Client: The target is an addiction module antidote protein from Alphaproteobacteria: MQSSELIHQLTDQPLVRDLSVEAAQAVLALRYCILCRRGERDPMPELERRWGNILAARRYRLVVEAIGHMWPEPFAVAPPCCPRVSFDEALLAAIVGAASRRDRVHFDWLTAEMLGSDAREMLFVALENFIRARAPRRV

The starting nanobody, numbered sequentially along its chain, is: QVQLQESGGGLVQPGGSLRLSCAASGSILGISIEGWYRQAPGKQRELVAAIIGGELTNYADSVKGRFTISRDNAKNTVYLQMNSLKPEDTAVYYCTALKYRASNPYWGQGTQVTVSS

Co-folded model of the target and the binder:
Amino acid sequence: MQSSELIHQLTDQPLVRDLSVEAAQAVLALRYCILCRRGERDPMPELERRWGNILAARRYRLVVEAIGHMWPEPFAVAPPCCPRVSFDEALLAAIVGAASRRDRVHFDWLTAEMLGSDAREMLFVALENFIRARAPRRV
Amino acid sequence: QVQLQESGGGLVQPGGSLRLSCAASGSILGISIEGWYRQAPGKQRELVAAIIGGELTNYADSVKGRFTISRDNAKNTVYLQMNSLKPEDTAVYYCTALKYRASNPYWGQGTQVTVSS
């Protein structure tokens, strides 16, 4: 299986520590939310502590719900303590980066063949709302 | 229906530098991974560098610190900057692109890199 071995090599994933802080936080928070869902626990207290901001926590939970509804297959999370990201997590990190830069063209490039236009719009808006809620408010 | 066109290969002295380019055209939406492989005569094709989502990079151990993969999103072009080149870097370099969960990547035609005195 030369083709599948080459694909496996191509898809071997970077370390969580090699992500931007913003992307790493989003990936790790998603792992936590999935764990909470499996254990029927409320993720909100930890999300609130993570960002020090209940609005950011609420908006992030909406991002998780959007992914859960719209992702074309079950989102493949790595184990909570795994030092490497999964392929879906790497893609999420890139998507968070694009949204943080307000780069809709790049976001569309990443998602167009996996999400329909309505789903892409909903996810981009959810991400922008979360990212905006994390930013300190100007006094 | 993605076409990949490599350029930038050639002959260079040890310690020199080259920059390879890979321009993508056609139905390029949905490409989630791009990368460079190389194949020396009599050897298997091996991964050199990959870039996921135009941002997250991975390198073969043999090129870490010497090679840099990057992407110009506006031009849909992936680059491989190769510094401190060694004779063992001599190979045909292939650009590749993979769409989200696709079974087969797209490949370029390859570009020759030769490192010798």
């Amino acid at each position: 299986m030369q083709s599948s071995e080459l694909i496996h090599q191509l898809t071997d994933q970077p370390l969580v520590r090699d992500l931007s802080v913003e992307a790493a936080q989003a990936v790790l928070a998603l792992r936590y939310c999935i764990l909470c869902r499996r254990g029927e626990r409320d993720p909100m207290p930890e999300l609130e502590r993570r960002w020090g901001n209940i609005l950011a926590a609420r908006r992030y939970r909406l991002v998780v719900e959007a992914i859960g509804h719209m992702w074309p297959e079950p989102f493949a999370v790595a184990p909570p303590c795994c030092p490497r990201v999964s392929f879906d997590e790497a893609l999420l990190a890139a998507i968070v980066g694009a949204a943080s830069r307000r780069d809709r063209v790049h976001f569309d490039w990443l998602t167009a063949e996996m999400l329909g236009s309505d789903a892409r719009e909903m996810l981009f808006v959810a991400l922008e709302n979360f990212i905006r809620a994390r930013a300190p408010r100007r006094v | 229906q993605v076409q990949l066109q490599e350029s930038g290969g050639g002959l260079v002295q040890p310690g020199g530098s080259l920059r390879l380019s890979c321009a993508a055209s056609g139905s390029i939406l949905g490409i989630s991974i791009e990368g460079w492989y190389r194949q020396a005569p009599g050897k298997q094709r091996e991964l050199v560098a990959a870039i996921i989502g135009g941002e997250l990079t991975n390198y073969a151990d043999s090129v870490k610190g010497r090679f840099t993969i990057s992407r110009d999103n506006a031009k849909n072009t992936v680059y491989l900057q190769m510094n401190s080149l060694k004779p063992e870097d001599t190979a045909v370099y292939y650009c590749t692109a993979l769409k989200y969960r696709a079974s087969n990547p797209y490949w370029g035609q390859g570009t020759q890199v030769t490192v010798s005195s």

Consultant: Every structure and binding effect we discuss is a computed prediction, not a measurement.

Client: The first trial changes binder Ile52 to Asn and Glu55 to Leu. Is it true, as my colleague thinks, that this variant binds more poorly?

Consultant: Yes, it is predicted to, so the starting design remains our template, the best design so far. In CDR2, Ile52 rests against target Ala90, and Glu55 forms a salt bridge with target Arg101. The variant has no reliable pose. Making a hydrophobic contact polar and removing a paired charge could each be responsible.

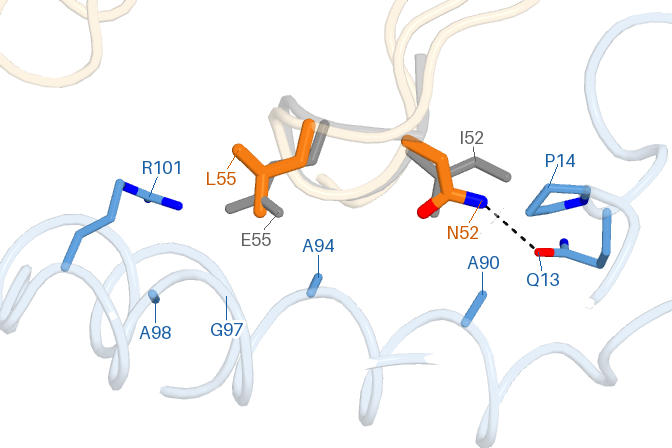
Ile52 to Asn and Glu55 to Leu near target Ala90, Ala94 and Arg101, with old side chains gray, new ones orange and target residues blue. In every panel, a dashed line is a polar contact in that particular model; the text goes by what most predictions agree on, which may be fewer bonds.

Client: Is the Ile31 to Leu variant going to bind worse?

Consultant: No, about equally in the prediction, and the template stays. In CDR1, Ile31 lies against target Trp109. Leucine instead meets target Phe87 and Leu91 and makes a backbone hydrogen bond with target Leu110, while binder Leu56 loses target Ala94. This looks like an even exchange of hydrophobic contacts.

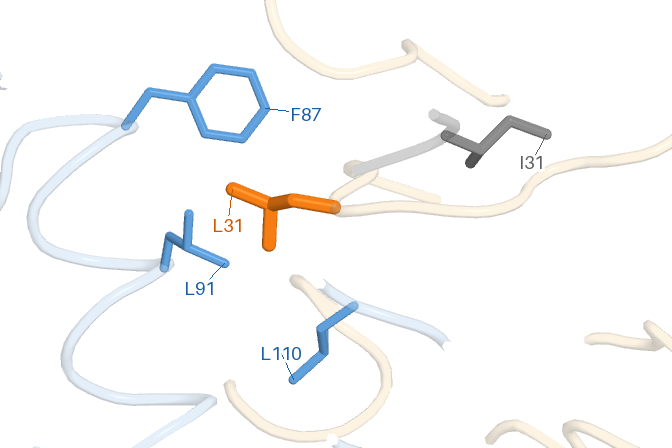
Ile31 to Leu near target Phe87, Leu91 and Leu110, with the old binder laid onto the new pose.

Client: Should I expect Gly54 to Ile to leave binding intact, or change it?

Consultant: Expect a change for the worse. This CDR2 glycine only grazes target His106 and Trp109, and the isoleucine variant cannot be placed with confidence. The loop may need glycine's small size or backbone flexibility, and the template keeps it.

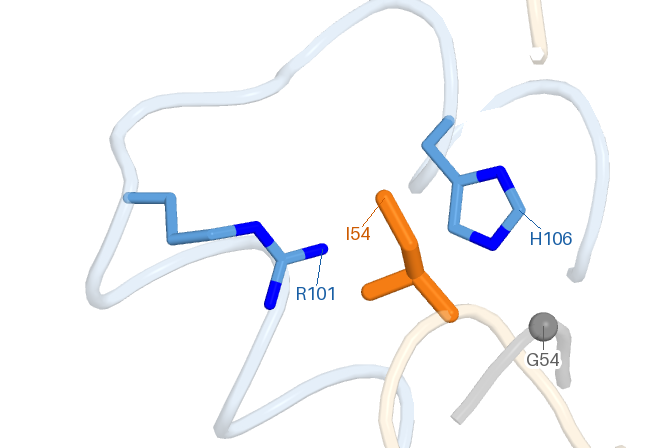
Gly54 to Ile near target Arg101 and His106.

Client: Does combining Gly53 to Ala, Leu56 to Phe and Lys99 to Arg represent an improvement?

Consultant: Yes, a predicted improvement, and this becomes the template. In CDR2, Phe56 covers the same hydrophobic target patch as leucine: Pro14, Leu19, Ala90, Ala93 and Ala94. Position 53 loses its backbone hydrogen bond to target His106, and position 99 in CDR3 loses its salt bridge to target Glu113. The larger ring may fill the patch better, but the contacts do not explain the gain, and no single substitution can take the credit.

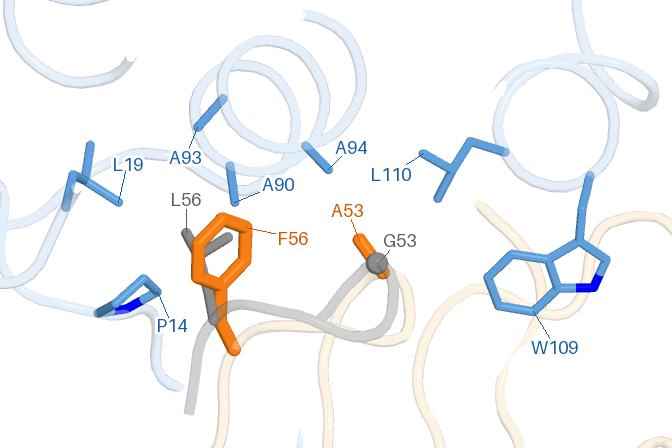
Leu56 to Phe and Gly53 to Ala near target Pro14, Leu19, Ala90, Ala94 and Trp109.

Client: Does Gly54 to Thr with Tyr100 to Phe reduce binding?

Consultant: Yes, it greatly reduces predicted binding, so neither is kept. Tyr100 in CDR3 hydrogen bonds to target Trp71 and Asp88 and sits against target Phe87 and Met114. Phenylalanine lacks its hydroxyl, while threonine adds bulk where Gly54 skims the target. Either could hurt, and there is no dependable pose to inspect.

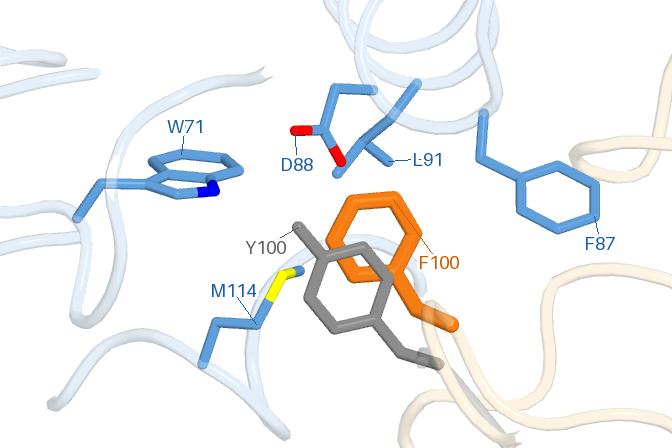
Tyr100 to Phe near target Trp71, Phe87, Asp88 and Met114.

Client: For Gly35 to Asp, my colleague expects poorer binding than the template's. Is that so?

Consultant: Yes, the prediction is far poorer, and glycine stays. Gly35 in CDR1 lightly touches target Leu10, and the variant finds no convincing pose. A charged side chain probably fits badly in a tight space beside that leucine.

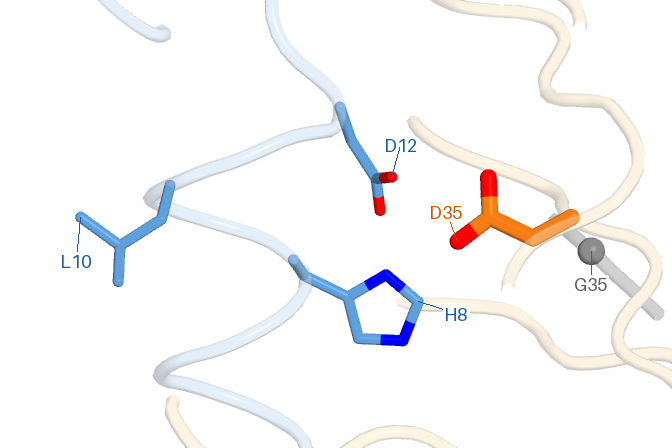
Gly35 to Asp near target His8, Leu10 and Asp12.

Client: With Ala53 to Thr, Tyr100 to Gly and Asn104 to Thr, is the nanobody going to bind worse?

Consultant: Yes, far worse as modelled, so the template stands. Binder Ala53 and Asn104 make only glancing contacts, whereas Tyr100 supplies a ring against target Phe87 and Met114 as well as hydrogen bonds. Removing that side chain is a plausible cause, but three substitutions and no trustworthy pose leave it unproven.

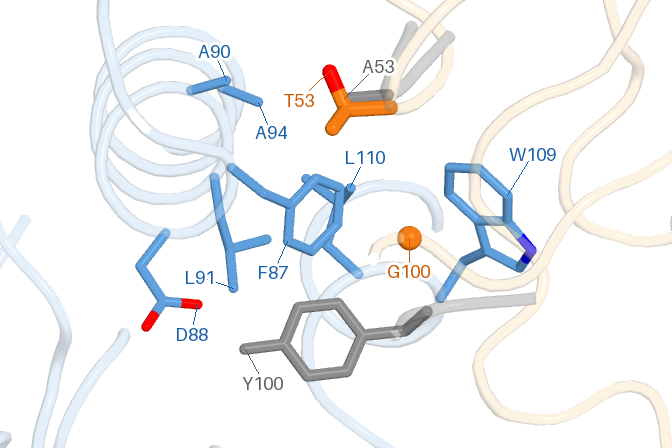
Ala53 to Thr and Tyr100 to Gly near target Phe87, Asp88, Ala94 and Trp109.

Client: Should I expect Asn58 to Leu with Asn104 to Glu to preserve binding, or change it?

Consultant: Expect it to worsen, and neither is carried forward. Asn58 in CDR2 brushes target Gln9 and Asp12, and leucine brushes only Gln9. In CDR3, position 104 trades a faint contact with target Ile7 for a hydrogen bond to target Ser3. Binder Tyr100 gains target Leu91, but binder Asn73 loses its hydrogen bond to target His106. These mixed changes offer no clear explanation.

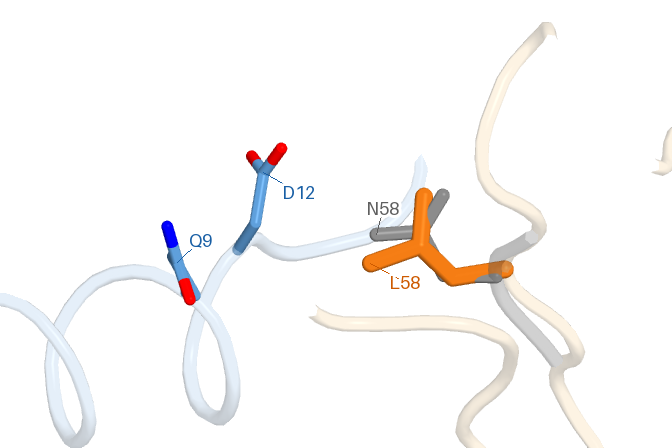
Asn58 to Leu near target Gln9 and Asp12.

Client: Is Gly35 to Val with Pro105 to Leu an improvement?

Consultant: No, a large predicted regression, and both are dropped. Gly35 is close to target Leu10, and Pro105 in CDR3 leans on target Ile7. The variant has no reliable pose. Valine may crowd the interface, or losing the rigid proline may loosen the loop.

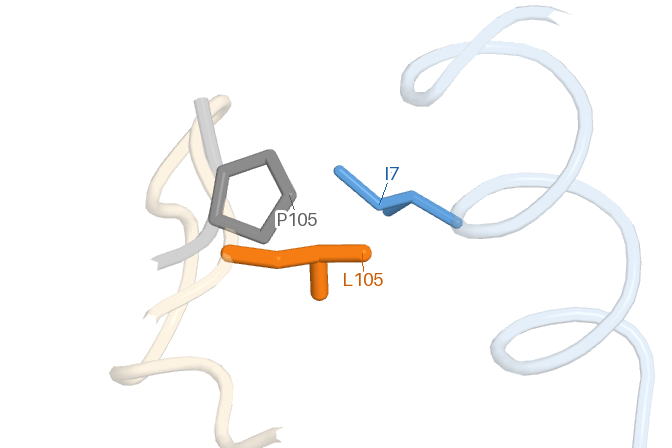
Pro105 to Leu beside target Ile7.

Client: Do Ala50 to Val, Tyr100 to Phe and Arg101 to Thr together reduce binding?

Consultant: Yes, computed binding falls sharply, so the template is unchanged. Ala50 in CDR2 just reaches target Leu10. The binder's Arg101, in CDR3, forms salt bridges with target Glu73 and Asp88. Removing its charge along with the Tyr100 hydroxyl may deprive those acidic residues of partners, though no firm pose emerges and valine could contribute too.

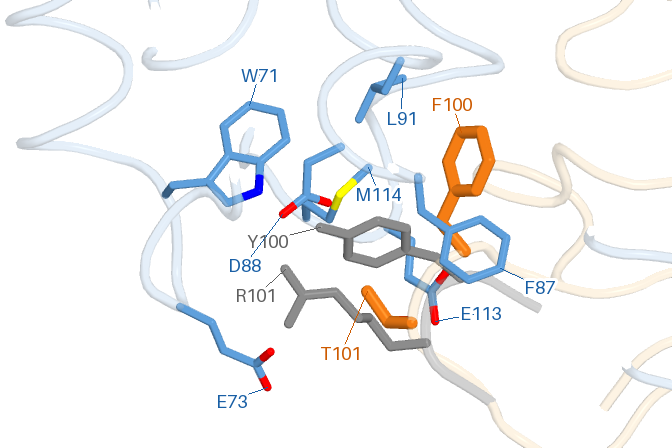
Tyr100 to Phe and Arg101 to Thr near target Trp71, Glu73, Phe87 and Asp88.

Client: Take Phe56 to Asp. Does it bind more poorly, as my colleague suspects?

Consultant: Yes, it is predicted to bind far more poorly, and phenylalanine stays. The ring covers target Pro14, Leu19, Ala90, Ala93 and Ala94, whose side chains cannot pair with a charge. Aspartate yields no credible pose, which suggests that this patch needs a hydrophobic partner.

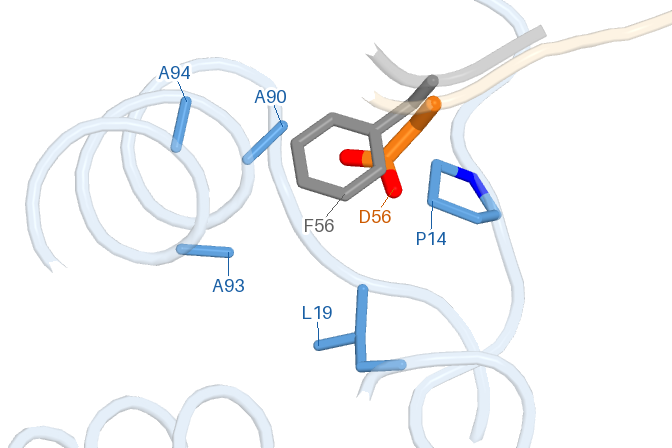
Phe56 to Asp near target Pro14, Leu19, Ala90, Ala93 and Ala94.

Client: Is the variant with Ile31 to Leu and Ser32 to Thr going to bind worse?

Consultant: No, better by prediction, and it becomes the template. Position 31 only grazes target Trp109 before and after, while position 32 moves from target Phe87 to Trp109 and Leu110. Binder Gly30 gains a backbone hydrogen bond with that tryptophan, and binder Ala50 settles against target Leu10, although binder Glu55 loses its salt bridge. Threonine's extra methyl may help seat CDR1. Leucine alone was neutral, but on an earlier template, so the credit stays with the pair.

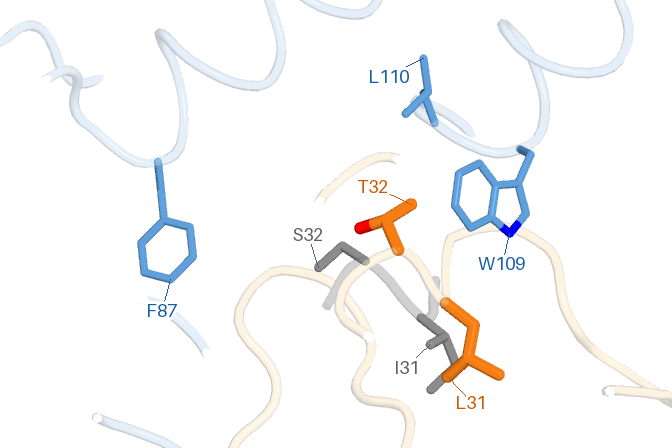
Ser32 to Thr and Ile31 to Leu near target Phe87, Trp109 and Leu110.

Client: Should I expect Leu98 to Phe to leave binding intact, or change it?

Consultant: Expect a change for the better, and it joins the template. Leu98 in CDR3 contacts target Ile7, whereas phenylalanine spans Leu6, Ile7 and Leu10 on the same target helix. Framework Tyr37 also gains target Met1 and Gln9. Broader coverage of this hydrophobic helix face seems to outweigh the losses, which include the hydrogen bond from binder Tyr100 to target Asp88.

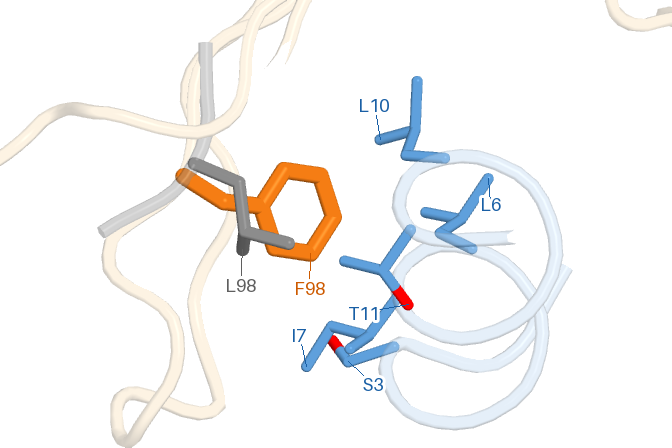
Leu98 to Phe near target Leu6, Ile7 and Leu10.

Client: Do Ala50 to Ile, Gly54 to Met and Thr96 to Leu represent an improvement?

Consultant: No, a large computed regression, and none is kept. Position 50 still meets target Leu10, but position 96 in CDR3 lets go of it. Met54 reaches target His106, Trp109 and Leu110, while binder Thr32 loses the latter two and binder Ile28 loses its backbone hydrogen bond to Trp109. Methionine may be displacing CDR1, though its effect is not isolated.

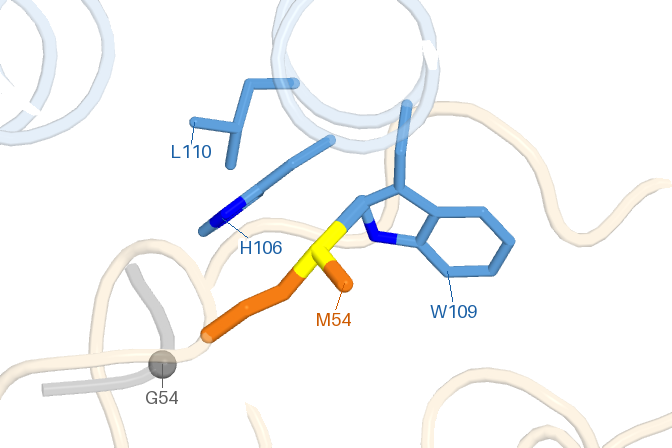
Gly54 to Met near target His106, Trp109 and Leu110.

Client: Does Leu31 to Trp reduce binding?

Consultant: Yes, predicted binding drops steeply, so leucine stays. Where leucine hardly touches target Trp109, tryptophan contacts target Phe87, Ala90, Leu91, Ala94, Leu110 and Met114. However, the pose shifts, and binder Ile28 and Thr32 again lose their hold on target Trp109. The bulky ring apparently wins its contacts at its neighbours' expense.

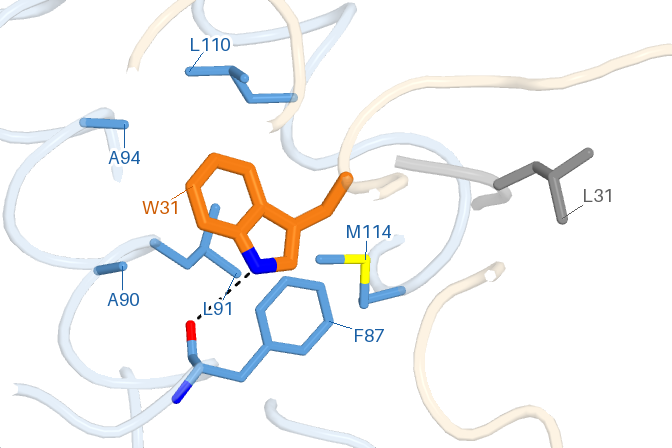
Leu31 to Trp near target Phe87, Leu91, Leu110 and Met114, with the old binder laid onto the new pose.

Client: With Gly30 to Phe and Glu34 to Trp, my colleague expects poorer binding. What is your opinion?

Consultant: Predicted binding is comparable, and the template stays. In CDR1, Phe30 lies against target Trp109 and Ala112, replacing glycine's backbone hydrogen bond. Binder Leu29 loses those same two partners, and binder Ile28 loses its hydrogen bond. Trp34, like the glutamate, makes little contact. The gains and losses seem to cancel.

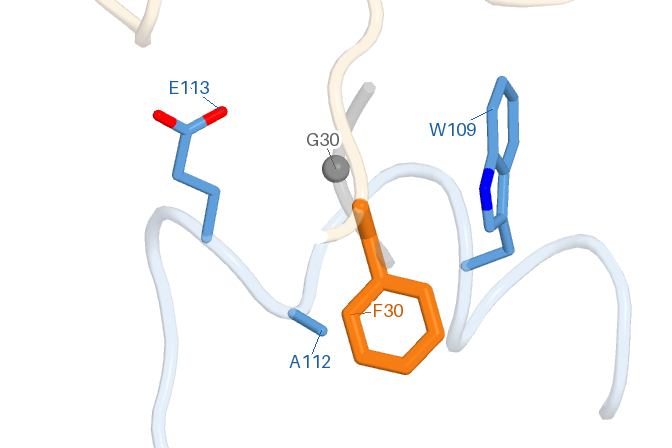
Gly30 to Phe near target Trp109, Ala112 and Glu113.

Client: Which design is best overall?

Consultant: The template carrying Ile31 to Leu, Ser32 to Thr, Gly53 to Ala, Leu56 to Phe, Leu98 to Phe and Lys99 to Arg. It is predicted to bind far better than the start, with a confidently modelled interface: QVQLQESGGGLVQPGGSLRLSCAASGSILGLTIEGWYRQAPGKQRELVAAIIAGEFTNYADSVKGRFTISRDNAKNTVYLQMNSLKPEDTAVYYCTAFRYRASNPYWGQGTQVTVSS

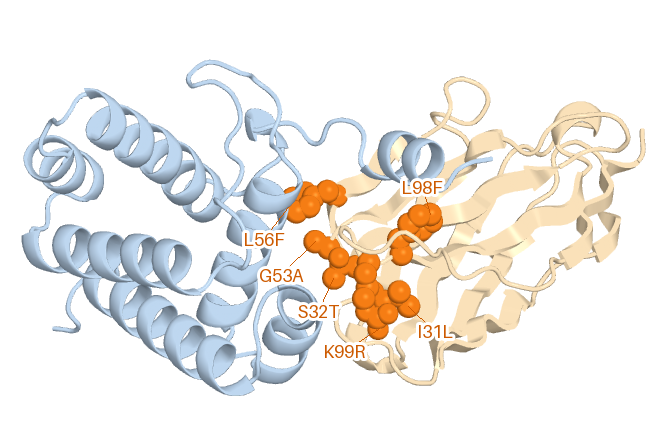
The final complex, with the target pale blue, the binder pale orange and side chains that differ from the start as orange spheres.

Client: What does this target want from a binder?

Consultant: The predictions favor hydrophobic coverage of target Leu6, Ile7 and Leu10, with an aromatic ring at binder position 98 supported by Ile33, Tyr37, Thr96 and Trp107. They favor another nonpolar side chain, such as phenylalanine, at binder position 56, facing target Pro14, Leu19 and Ala90. Around target Trp109, they favor a closely seated CDR1, with backbone hydrogen bonds from Ile28 and Gly30 and packing from Leu29 and Thr32. In CDR3, they support keeping Tyr100 against target Phe87 and Met114 and a positive Arg101 beside target Glu73, although both were changed only in combinations.

They disfavor a negative charge at binder position 56, tryptophan at 31, and every replacement tried for Gly35 and Gly54. Added bulk appears to help where it extends an existing hydrophobic contact, and is best avoided where it pulls CDR1 away from target Trp109.